# Refining a minibinder against Deinococcus UPF0225 protein EHF33_08520

The target was the UPF0225 protein EHF33_08520 from Deinococcus.

Target sequence: MPPLPFPPFKLCPCNSKQPYAQCCGPRLSGEQPAQTPEALMRSRYSAYVLQDATYLLTTWHPTTRPAELEVGTQPQWLGLNVRRAAGDTVSFTARYQERGVRRELRERSTFVQESGKWFYLDGVEG

Starting minibinder: SIARIKRKIIMLFPNANEELFRLLMDAVRKSKSSEELLREVRKIASKFYPDEEDVDILIRVLRKN

All structures here were computed, so every effect on binding is a prediction rather than a measurement.

## Step 1: M11P, F13Y, N15Q, D54E

With M11P, F13Y, N15Q and D54E, predicted affinity worsened sharply against the starting design, which served as the reference. In the reference, binder F13 lay against target P8 and F9, while binder D54 touched target F9 and formed a salt bridge with target K10. Binder M11 only grazed target A21 and Q22, and binder N15 had no lasting partner.

The variant could not be placed reliably on the target. Proline may have disrupted helix 1, but no single replacement could be blamed. The reference stayed.

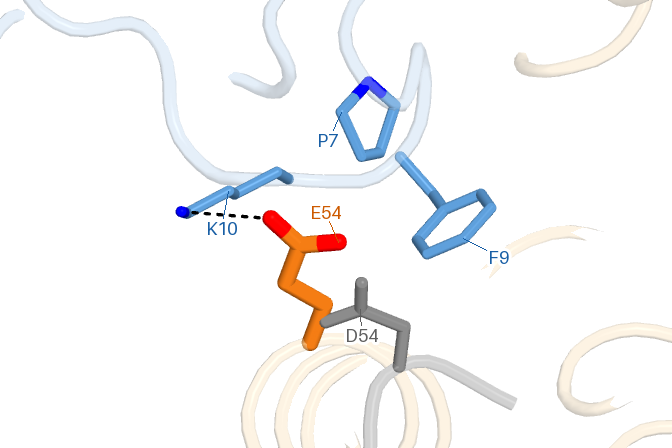
D54E beside target P7, F9 and K10, with the old side chain in gray, the new one in orange and target residues in blue. The close-ups each come from a single predicted structure, whose polar contacts are dashed; the text counts only contacts that most of the models share.

## Step 2: L12F, N15W

Summary for L12F and N15W: a predicted improvement. Both sat in helix 1. Phenylalanine kept leucine's contacts with target F9 and P19 and added P8. Where asparagine had made no steady contact, tryptophan spread across target P8, Y20, A21, G25, P26, S29 and E31. Binder A16 also gained contact with target P8.

Aromatic faces pack well against proline rings, which may explain the gain, though the two contributions were not separated. This variant became the reference.

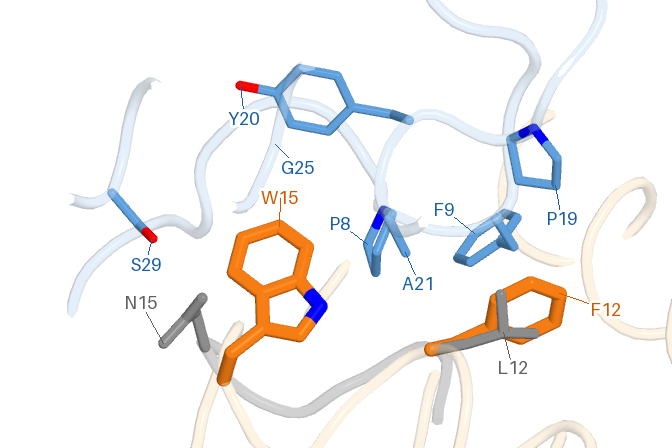
N15W and L12F with target P8, F9, P19, Y20, A21, G25 and S29.

## Step 3: L20M, Y49K, L58M

In the L20M, Y49K and L58M variant, the modelled interaction was greatly weakened. Binder Y49, in a loop, had covered target L4, P7 and F9, and binder L58 had met the same F9 from helix 4. Binder L20, in helix 2, had no regular target contact.

No dependable pose emerged. Trading an aromatic ring for a charged lysine beside nonpolar target residues was a plausible cause, although the methionines may have contributed. The reference was retained.

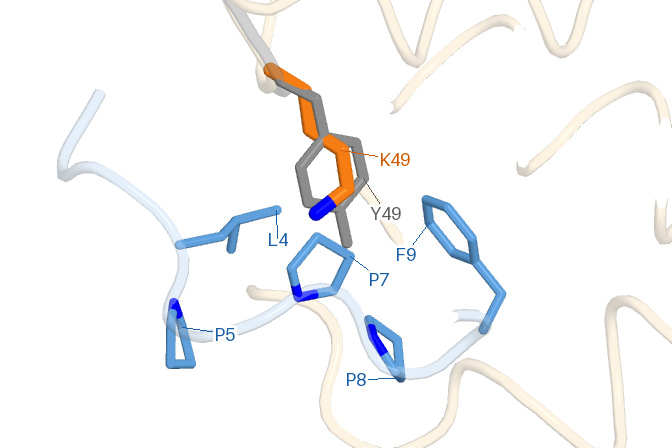
Y49K, overlaid on the reference pose, with target L4, P5, P7, P8 and F9.

## Step 4: M11F, F21L, I57E

This step introduced M11F, F21L and I57E, and predicted affinity fell steeply. Binder position 11 touched target Q22 before and after, and position 21 in helix 2 stayed off the interface. In helix 4, binder I57 had rested on target F9 and K10, whereas glutamate kept only F9. Binder A16 also lost target P8.

Despite its charge, the glutamate formed no salt bridge with target K10. A carboxylate against a nonpolar ring may have been costly, or F21L may have disturbed the binder's fold. None of these replacements was kept.

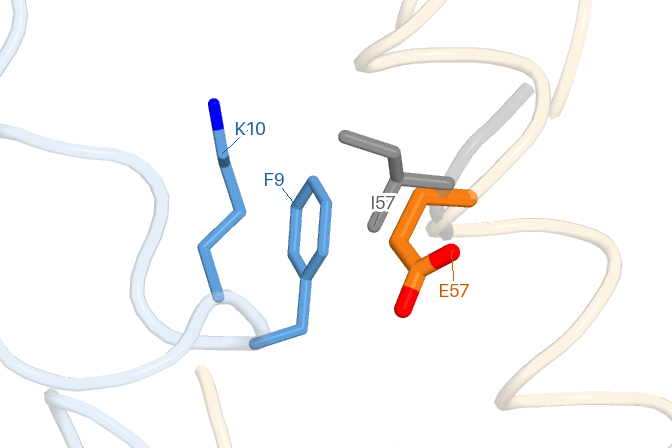
I57E with target F9 and K10.

## Step 5: F12L, P14K, W15N, L20I

Summary for F12L, P14K, W15N and L20I: a roughly neutral change in predicted binding. Binder positions 12 and 15 returned to their starting residues, so that leucine lost target P8 and asparagine touched only target E31. Binder positions 14 and 20 stayed clear of the target, while target K10 gained contact with binder D54 and lost it with binder I57.

The contacts did not explain why giving up so much packing cost so little. P14K or L20I may have compensated. The reference, with F12 and W15, remained.

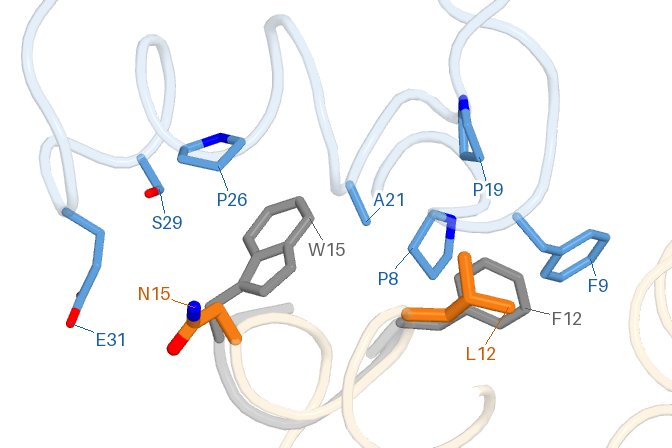
W15N and F12L with target P8, F9, P19, A21, P26, S29 and E31.

## Step 6: F12Y, L20F

In the F12Y and L20F variant, the computed interaction was much weaker. Tyrosine still met target F9 and P19 but lost P8, and binder position 20 again had no steady partner on the target.

The added hydroxyl may have suited this nonpolar site poorly, or the bulkier residue at position 20 may have shifted the binder's helices. The reference was unchanged.

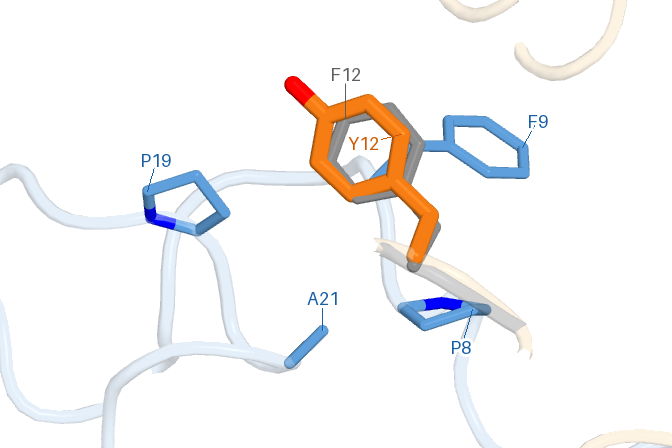
F12Y with target P8, F9, P19 and A21.

## Step 7: I9L, A16Y, I57V

After I9L, A16Y and I57V, predicted affinity improved. At the end of helix 1, binder A16 had reached only target P8. Tyrosine extended along target L4, P5, P7 and P8 and hydrogen-bonded to the backbone of P5. Binder V57 kept target F9 but gave up K10, and binder position 9 remained outside the interface.

Tyrosine was the likeliest contributor, offering a ring to the prolines and a polar group to the backbone, but it was not tested alone. All three replacements entered the reference.

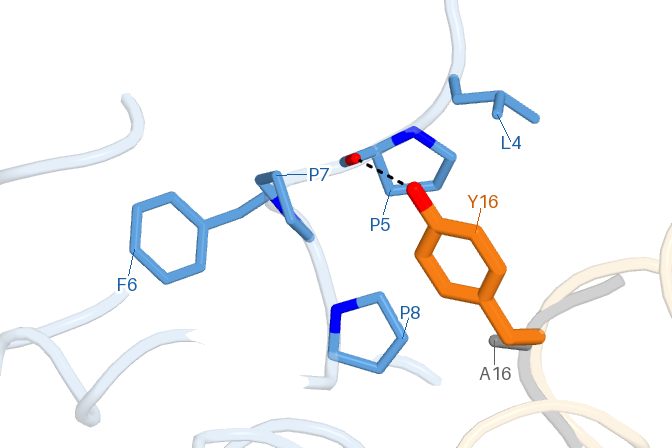
A16Y with target L4, P5, F6, P7 and P8.

## Step 8: L20I, F48Y, Y49F

Summary for L20I, F48Y and Y49F: an improvement in modelled binding. Binder position 48, in helix 3, still touched target L4, and position 49 still covered target L4, P7 and F9. Binder I20 made no lasting contact.

With the partners unchanged, the contacts left the gain unexplained. Removing the hydroxyl at position 49 may have suited its nonpolar surroundings. This variant became the reference.

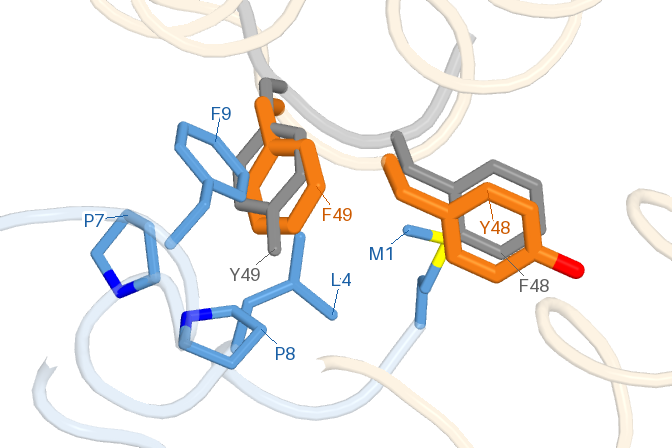
Y49F and F48Y with target M1, L4, P7, P8 and F9.

## Step 9: N17D, S34E, I44V

In the N17D, S34E and I44V variant, the predicted interaction was essentially preserved. Binder position 17 lay in a loop, and positions 34 and 44 in helix 3. None engaged the target consistently before or after, in keeping with the neutral result. The reference was retained.

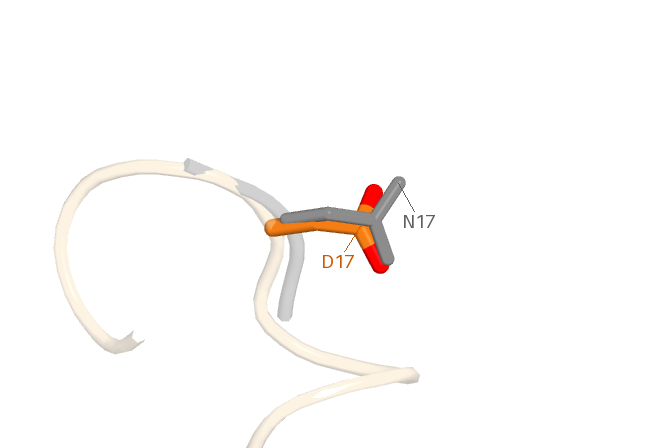
N17D, with no target residue near enough to be drawn.

## Step 10: F12Q, Y16F, F49D, L58H

With F12Q, Y16F, F49D and L58H, expected affinity dropped greatly. Binder F12, F49 and L58 had all surrounded target F9, and each became polar or charged. Y16F also removed the hydroxyl that presumably made the hydrogen bond to target P5.

The variant had no trustworthy pose. Losing the nonpolar enclosure of target F9 was a likely cause, and the hydrogen bond's own worth could not be judged. The reference stood.

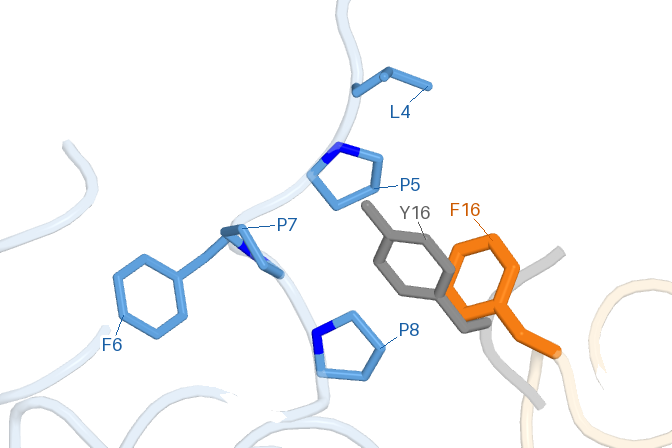
Y16F, overlaid on the reference pose, with target L4, P5, F6, P7 and P8.

## Step 11: F12G, F13Y, P50S

Summary for F12G, F13Y and P50S: a large predicted setback. Binder F12 and F13 had both pressed against target P8 and F9, with F12 also reaching target P19. Binder loop residue P50 had no steady partner.

The variant's placement was uncertain. Glycine removed an entire ring and tends to destabilize helices, while F13Y, as in step 1, brought a hydroxyl to a nonpolar contact. Either might have hurt, and nothing was carried forward.

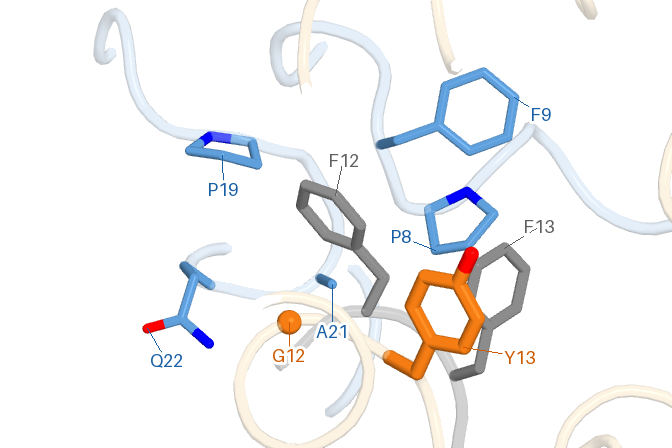
F12G and F13Y, overlaid on the reference pose, with target P8, F9, P19, A21 and Q22.

## Step 12: A3E, D26E, V41I

In the A3E, D26E and V41I variant, the modelled interaction stayed about the same. These binder positions, in helices 1, 2 and 3 respectively, held no persistent target contact in either design, which probably explained the tolerance. The reference was kept.

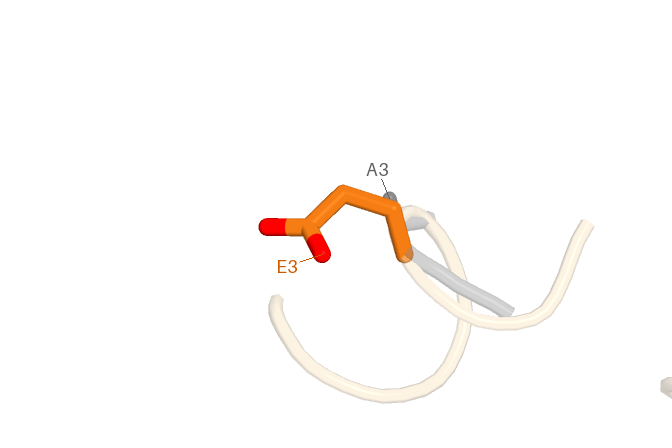
A3E, with no target residue close enough to appear.

## Step 13: M11N, F12Y, F13I, F49I

This step brought M11N, F12Y, F13I and F49I, and predicted affinity worsened severely. Binder M11 had touched target Q22, while binder F12, F13 and F49 had gathered around target F9 and the prolines before it.

No convincing bound arrangement was found. Isoleucine is nonpolar but branched and lacks a flat face, so shape may have mattered as well as hydrophobicity. However, F12Y had also been part of the setback in step 6. The reference remained.

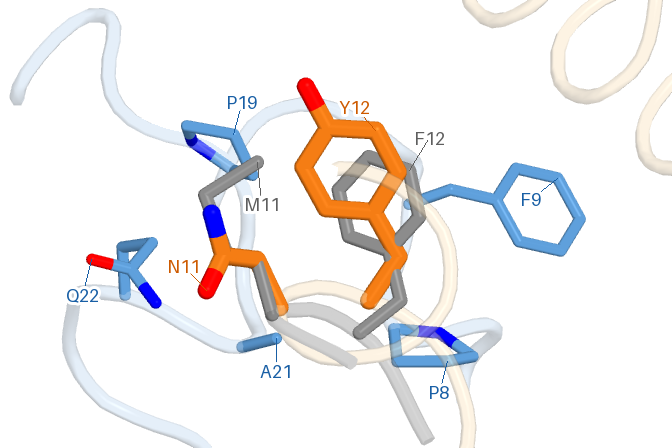
F12Y and M11N, overlaid on the reference pose, with target P8, F9, P19, A21 and Q22.

## Step 14: F13Y, Y16H, K47Y

Summary for F13Y, Y16H and K47Y: a major setback in computed binding. Binder F13 had met target P8 and F9, and binder Y16 had lain along target P5, P7 and P8 with its backbone hydrogen bond. Binder K47, in helix 3, had been outside the interface.

The new contacts could not be established. The shorter histidine might not have reached the target backbone, and F13Y again accompanied a large loss without being isolated. The reference did not change.

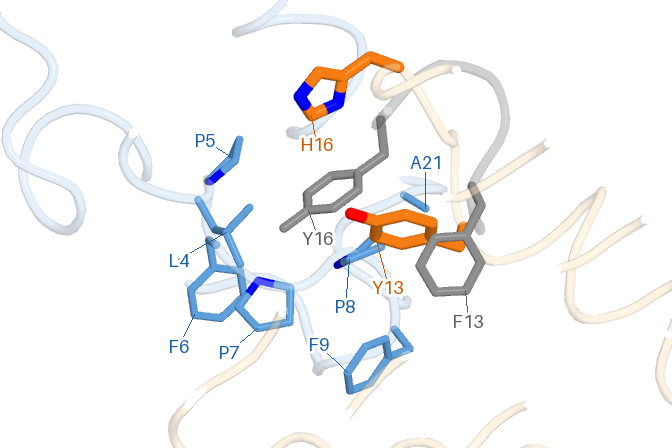
Y16H and F13Y, overlaid on the reference pose, with target L4, P5, F6, P7, P8, F9 and A21.

## Step 15: W15A, K47L, F49N, L58P

In the W15A, K47L, F49N and L58P variant, the predicted interaction was drastically weakened. Alanine removed the broad ring that had spanned target residues including Y20 and P26. Asparagine put a polar group where binder F49 had covered target L4, P7 and F9. Proline replaced another partner of target F9 and risked breaking helix 4. Only binder K47 had no contact to lose.

Without a reliable pose, these possible causes could not be told apart. The reference was retained.

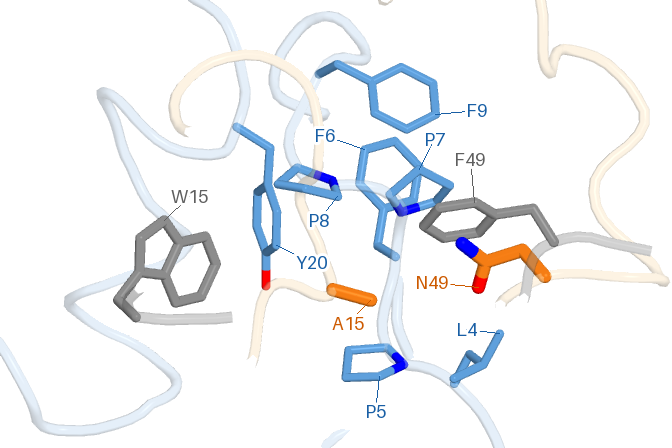
W15A and F49N, overlaid on the reference pose, with target L4, P5, F6, P7, P8, F9 and Y20.

## Step 16: P14K, N17D, E19N, D26E

After P14K, N17D, E19N and D26E, predicted affinity improved. Binder D17 gained contact with target L4, while the other replaced positions stayed off the interface.

That contact was an incomplete explanation, since N17D, like P14K and D26E, had already appeared in a neutral variant. Removing proline from helix 1 may have helped the neighbouring loop settle in this combination. The variant became the reference.

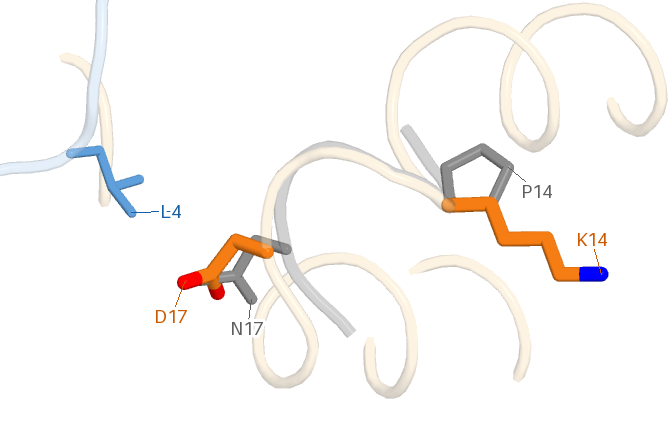
N17D and P14K with target L4.

## The resulting design

The best design combined steps 2, 7, 8 and 16. It was predicted to bind far better than the start, and its interface was modelled with confidence.

Final sequence: SIARIKRKLIMFFKWYDENIFRLLMEAVRKSKSSEELLREVRKIASKYFPDEEDVDVLIRVLRKN

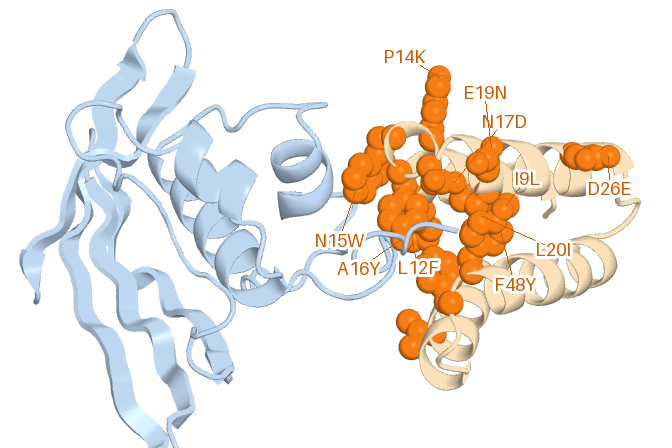
The whole final complex, with the target in pale blue, the binder in pale orange and side chains that differ from the start as orange spheres.

## What the predictions favored

The predictions favored a nonpolar enclosure for target F9 and its neighbouring prolines: phenylalanine at binder positions 12, 13 and 49, supported by aliphatic V57 and L58. At its edge, binder D54 supplied a salt bridge to target K10.

They also favored tyrosine at binder position 16, lying along the target's proline-rich loop and hydrogen-bonding to the backbone of P5, with binder Y48 and D17 against target L4. Binder M11 met target Q22, and binder W15 covered the patch around target Y20 and P26, although one variant did about as well without W15 and F12.

The disfavored variants carried polar or charged residues around target F9, tyrosine at binder position 12 or 13, nonaromatic residues at 13 or 49, or new prolines or glycines in the contacting helices. Because replacements always came in groups, these preferences were inferred from patterns across the predictions.